Shaping a minibinder against a bacterial TRAM domain-containing protein

The target is a bacterial TRAM domain-containing protein, possibly just one domain of it, with this sequence: MRDGRVYYLFHNGLIEREPAVASEDIKPYLEGDDEVSKSIKEYMERLKVKVLKGELIPVAIKLRCPVLLIGEQDLVRKLKAAGVRVIDLEVLRMFSRDPIKLGDKIKVKCQRAEDGFIGFLGDGSEVILKGRGLKSGKIVECVVVNITETPRVRRIECEVEG

Its site spans helices, strands and loops, and faces a 74-residue minibinder that starts as: SDREYEREFLLNAWSQFLEIFKRARRIIEEDGEPTDQVIELERSAREKLRRVRAYFLAEFPGDAEALPGWSEVQ

On the target, V91, M94 and F95 form a hydrophobic helical patch. The site also takes in a strand from R85 to D88, the stretch from E149 to R152, and helices carrying Y8, Q73 and K80. The binder meets this surface with its first two helices.

Each variant changes the binder and is compared with the incumbent, the best design so far. All structures and outcomes here are computed from models of the interface, not measured.

Q: What does A13D, in the first helix, do?

A: It is predicted to be harmless, with no real gain, so the starting design stays. Alanine rests against target V91 and F95, whereas aspartate hydrogen-bonds to target Y8 with the binder in a different pose. The shift may spare the charge from burial in the hydrophobic patch.

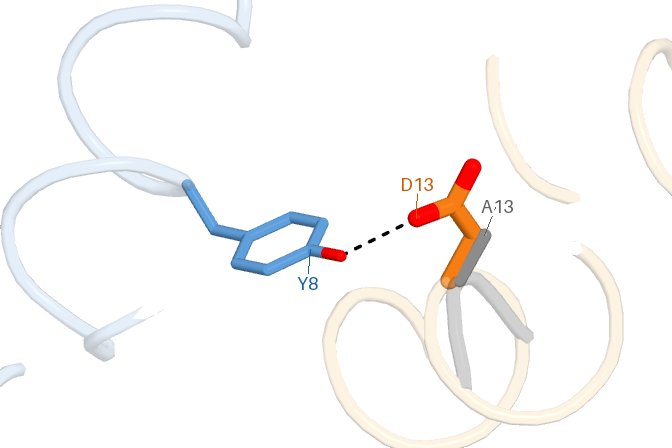
A13D near target Y8, with the old binder laid onto the new pose, the old side chain gray, the new one orange and the target residue blue. Each close-up shows one of several predicted models, with close polar atoms joined by dashes; the text follows the consensus of the predictions, so the two can differ.

Q: How does L41E, in the second helix, fare?

A: The change is predicted to be harmful and is dropped. Leucine only grazes target N12, yet with glutamate the binder cannot be placed reliably. So slight a contact does not explain the loss.

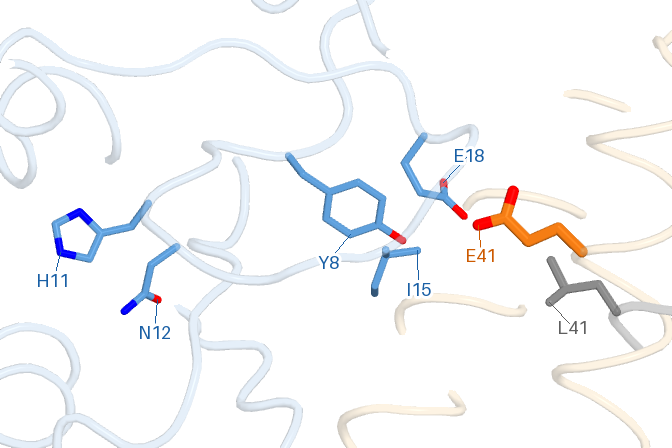
L41E with target Y8, H11, N12, I15 and E18.

Q: What about Q37M/K48W, both in the second helix?

A: Predicted to be harmless but no better, the pair is not kept. Glutamine 37 just brushes target H11, while methionine lies against target Y8. Tryptophan 48 keeps lysine's packing with target F95 and adds M94 and R97, but gives up Y8 and a hydrogen bond to the F95 backbone. These gains and losses may cancel.

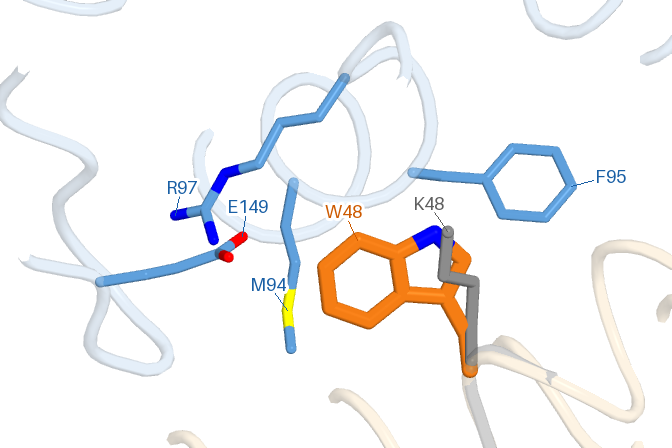
K48W with target M94, F95, R97 and E149.

Q: What happens with Q16R, in the first helix?

A: The prediction is that it is harmful, and the incumbent stands. Glutamine fits against target I87 and V91 and hydrogen-bonds to the backbone of D88. Arginine leaves no dependable binding pose, perhaps because its large, charged tip suits this partly hydrophobic spot poorly.

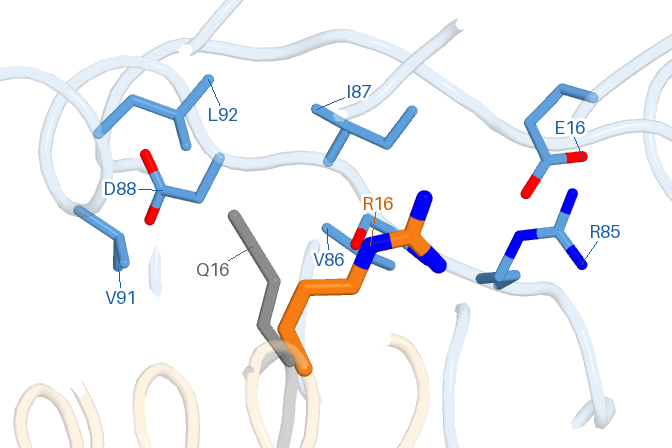
Q16R beside target I87, D88, V91 and L92.

Q: And the first-helix combination N12K/Q16R?

A: This variant is predicted to be very harmful and is discarded. In the incumbent, binder N12 hydrogen-bonds to target K80, and binder Q16 to the target's D88 backbone; the variant has no clear pose. The loss exceeds that of Q16R alone, suggesting that lysine adds a cost by facing the like charge of K80.

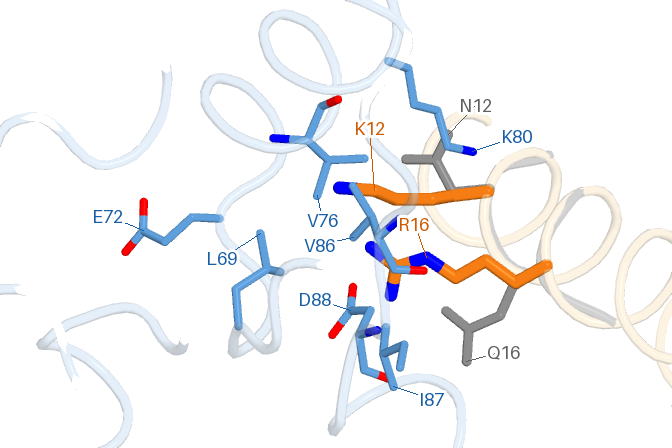
N12K/Q16R with target V76, K80, I87 and D88.

Q: What comes of F17I, in the first helix?

A: It is predicted to be helpful, and this variant becomes the incumbent. Isoleucine touches target V91 and F95 just as phenylalanine does, while binder Y55 loses its contact with target M94 and its hydrogen bond to E149. The contacts do not explain the gain, though a smaller hydrophobic side chain may fit the patch more easily.

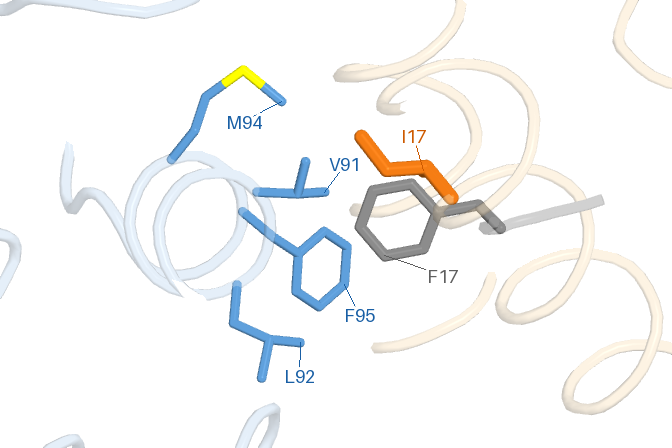
F17I with target V91, L92, M94 and F95.

Q: How does Q16R/R51E, one change in each helix, compare?

A: The pair comes out as harmful in the prediction and is set aside. The incumbent's Q16 hydrogen-bonds to the target's D88 backbone, and its R51 forms a salt bridge with target E149. The variant's placement is uncertain. Glutamate could repel E149, but Q16R is unfavorable alone, so the share of R51E is unknown.

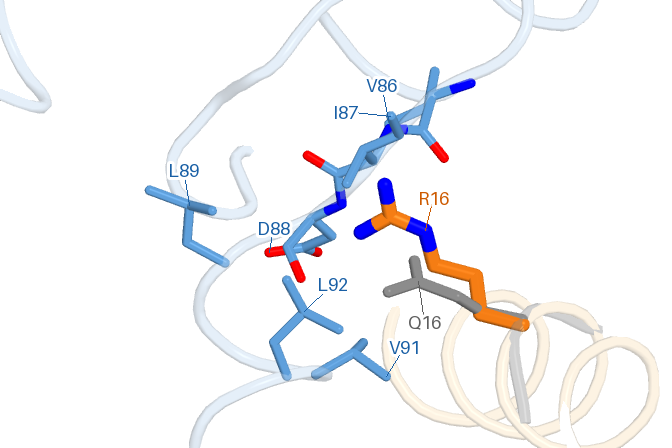
Q16R with target V86, I87, D88, L89, V91 and L92.

Q: What does Q16G do?

A: Glycine is predicted to be very harmful here, so glutamine stays. Removing the side chain takes away what bonds to the target's D88 backbone and rests on V91, and no trustworthy pose remains. Glycine's flexibility may also weaken the first helix.

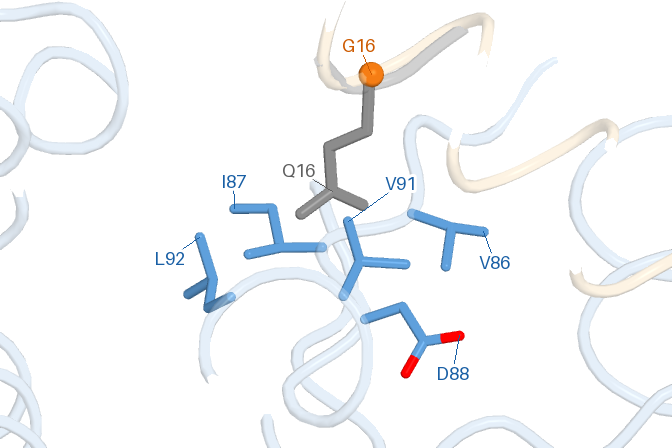
Q16G with target V86, I87, D88, V91 and L92.

Q: What is the effect of E19K, further along the first helix?

A: This charge reversal is predicted to be harmful and is not carried forward. Glutamate forms a salt bridge with target R85, while the lysine variant has no settled pose. A likely reason is that attraction turns into repulsion.

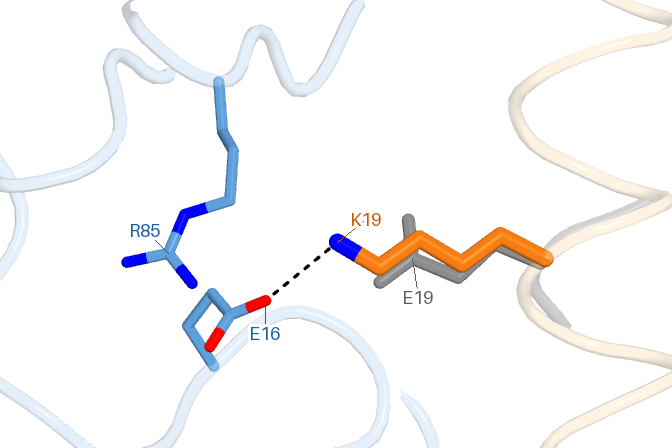
E19K with target E16 and R85.

Q: How does R51F, in the second helix, fare?

A: It is predicted to be very helpful and joins F17I in the incumbent. Arginine's salt bridge with target E149 gives way to a ring lying against target M94, E149, T150 and P151. Elsewhere, binder R23 loses a hydrogen bond to the target's L14 backbone. Broad nonpolar packing seems worth more here than a charge pair that must compete with water.

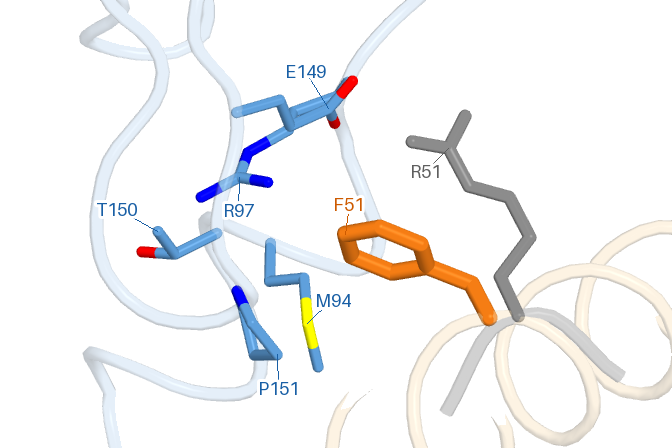
R51F with target M94, R97, E149, T150 and P151.

Q: What about E4Q/E8K, near the start of the first helix?

A: Together they are predicted to be very harmful, and neither is kept. Binder E4 has no consistent target contact, and binder E8 leans on target Q73. The variant cannot be placed with confidence. Lysine may be repelled by target R77, the salt-bridge partner of E8 in the starting design, but neither change is tested alone.

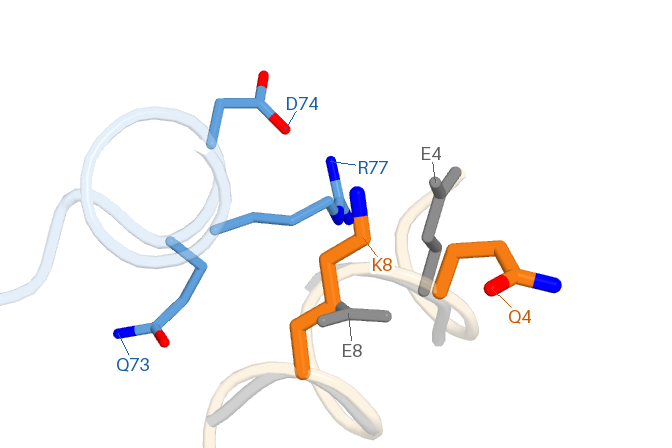
E4Q/E8K with target Q73, D74 and R77.

Q: What happens with Q16M/I27V, both in the first helix?

A: The pair is predicted to be helpful, and both changes enter the incumbent. Methionine gives up glutamine's hydrogen bond to the target backbone but nestles against target D88 and L92 as well as I87 and V91. Position 27 stays marginal: isoleucine skims target N12 and L14, and valine only L14.

Elsewhere, binder Y5 gains a hydrogen bond to target E90, and binder R23 regains its bond to the L14 backbone. Binder F9 and V52 lose touch with target Q73 and M94, respectively. Methionine's flexible, nonpolar chain is a plausible source of the gain, though its effect is not separated from valine's.

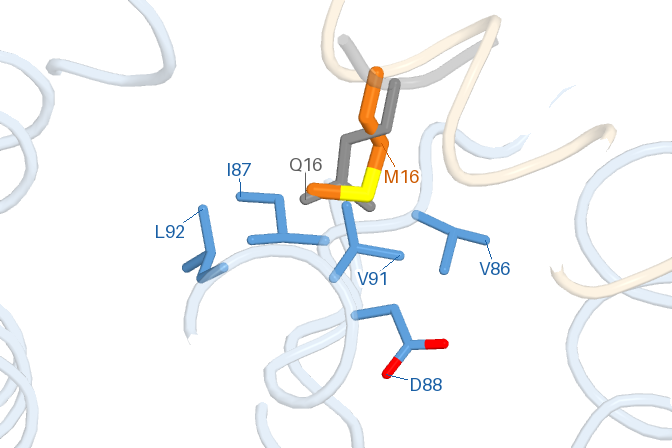
Q16M with target V86, I87, D88, V91 and L92.

Q: How does A13Q, in the first helix, turn out?

A: The prediction marks it as very harmful, so alanine stays. Glutamine keeps alanine's contact with target V91, reaches P151 and hydrogen-bonds to both backbones, while binder I20 gains contact with target F95. However, binder Y5 loses its hydrogen bonds to target E90 and the G71 backbone, and binder N12 leaves target V76. As the changed pose with A13D also suggests, a larger polar residue here may force the binder to sit differently.

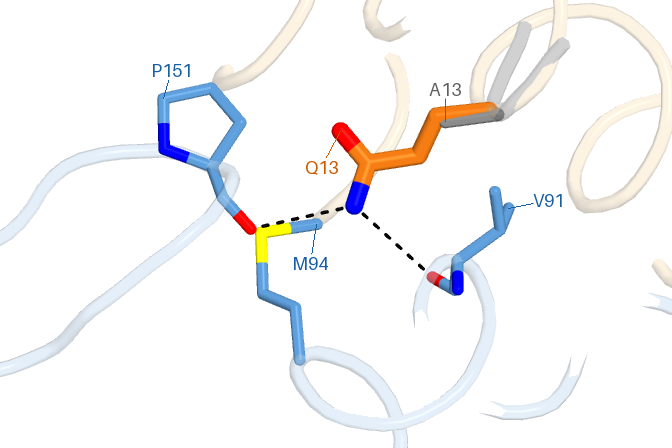
A13Q with target V91, M94 and P151.

Q: What does F9L do, one turn earlier in that helix?

A: Leucine is predicted to be harmful, and the incumbent holds. It retains phenylalanine's contacts with target E90, P151 and R152 but misses V91. Binder E6 loses its salt bridge with target R152, and binder F51 and V52 leave target P151, although F51 picks up M94. The larger ring probably spans this part of the site better.

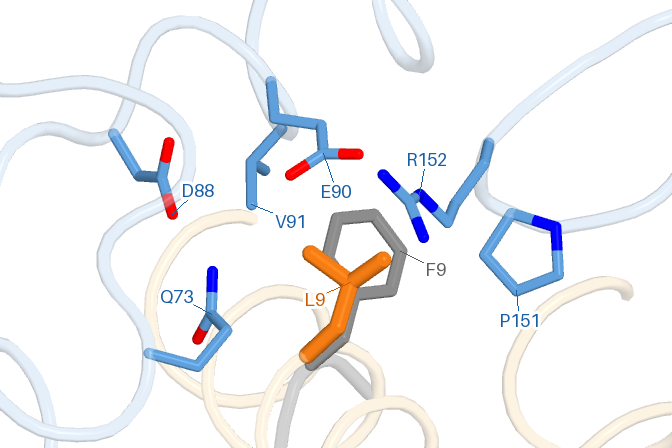
F9L with target E90, V91, P151 and R152.

Q: What comes of I17S/K48D, one change in each helix?

A: Predicted to be very harmful, the variant is dropped. Binder I17 covers target V91 and F95, and binder K48 also lies against F95. With serine and aspartate, no reliable pose emerges. Short polar side chains probably cover this hydrophobic patch poorly, though the loss cannot be assigned to either one.

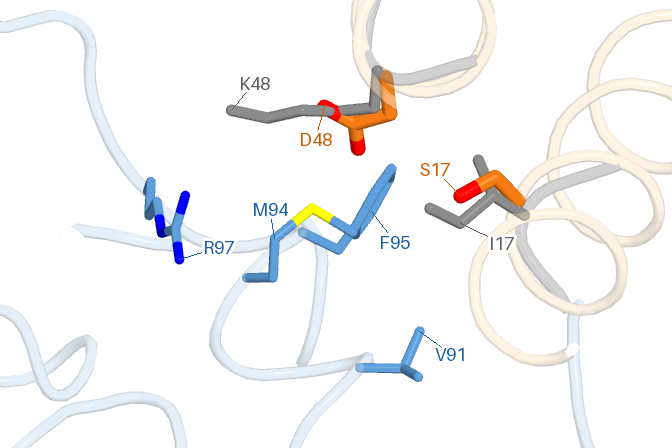
I17S/K48D with target V91, M94, F95 and R97.

Q: How does M16Q/Y55E, also spanning both helices, compare?

A: This combination is predicted to be very harmful and is not adopted. Glutamine recovers its hydrogen bond to the target's D88 backbone but lacks methionine's packing against D88 and L92. Tyrosine 55 touches target T150 and P151, and glutamate only P151. Binder V52 gains target M94, while binder L41 loses target R5. Thinner packing at both changed positions may contribute, in unknown proportions.

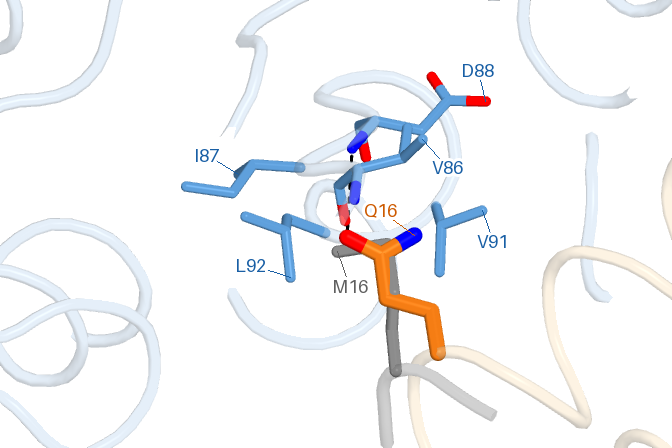
M16Q with target V86, I87, D88, V91 and L92.

The best design overall carries Q16M/F17I/I27V/R51F. It is predicted to be far better than the start, with a confidently modelled interface, and its sequence is: SDREYEREFLLNAWSMILEIFKRARRVIEEDGEPTDQVIELERSAREKLRFVRAYFLAEFPGDAEALPGWSEVQ

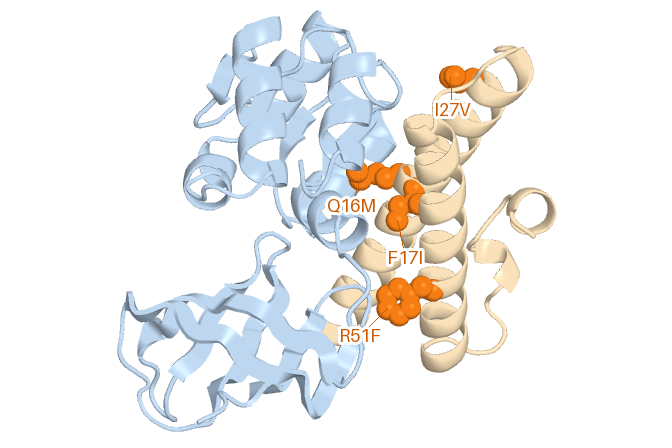
The whole final complex, with the target pale blue, the binder pale orange and the side chains that differ from the start as orange spheres.

The predictions favor a binder that covers the target's V91 and F95 patch with well-fitted nonpolar side chains. On the binder's first helix, that means phenylalanine at 9, a small alanine at 13 and isoleucine at 17. Binder position 16 suits an uncharged chain long enough to reach target I87 and D88, with methionine favored when accompanied by valine at 27. On the second helix, binder L41 and K48 lie against target F95, while aromatic rings at 51 and 55 cover target T150 and P151. Phenylalanine at 51 brings the largest predicted gain from a single change.

Around this core, the predictions favor keeping the polar links from binder Y5 to target G71 and E90, binder E6 to target R152, and binder N12 to target K80, along with glutamate at binder positions 8 and 19. They disfavor arginine or glycine at binder position 16, glutamine at 13, leucine at 9, lysine at 19 and glutamate at 41. On the evidence of paired changes only, they also argue against lysine at 8 or 12 and against short polar or acidic side chains at 17, 48 and 55.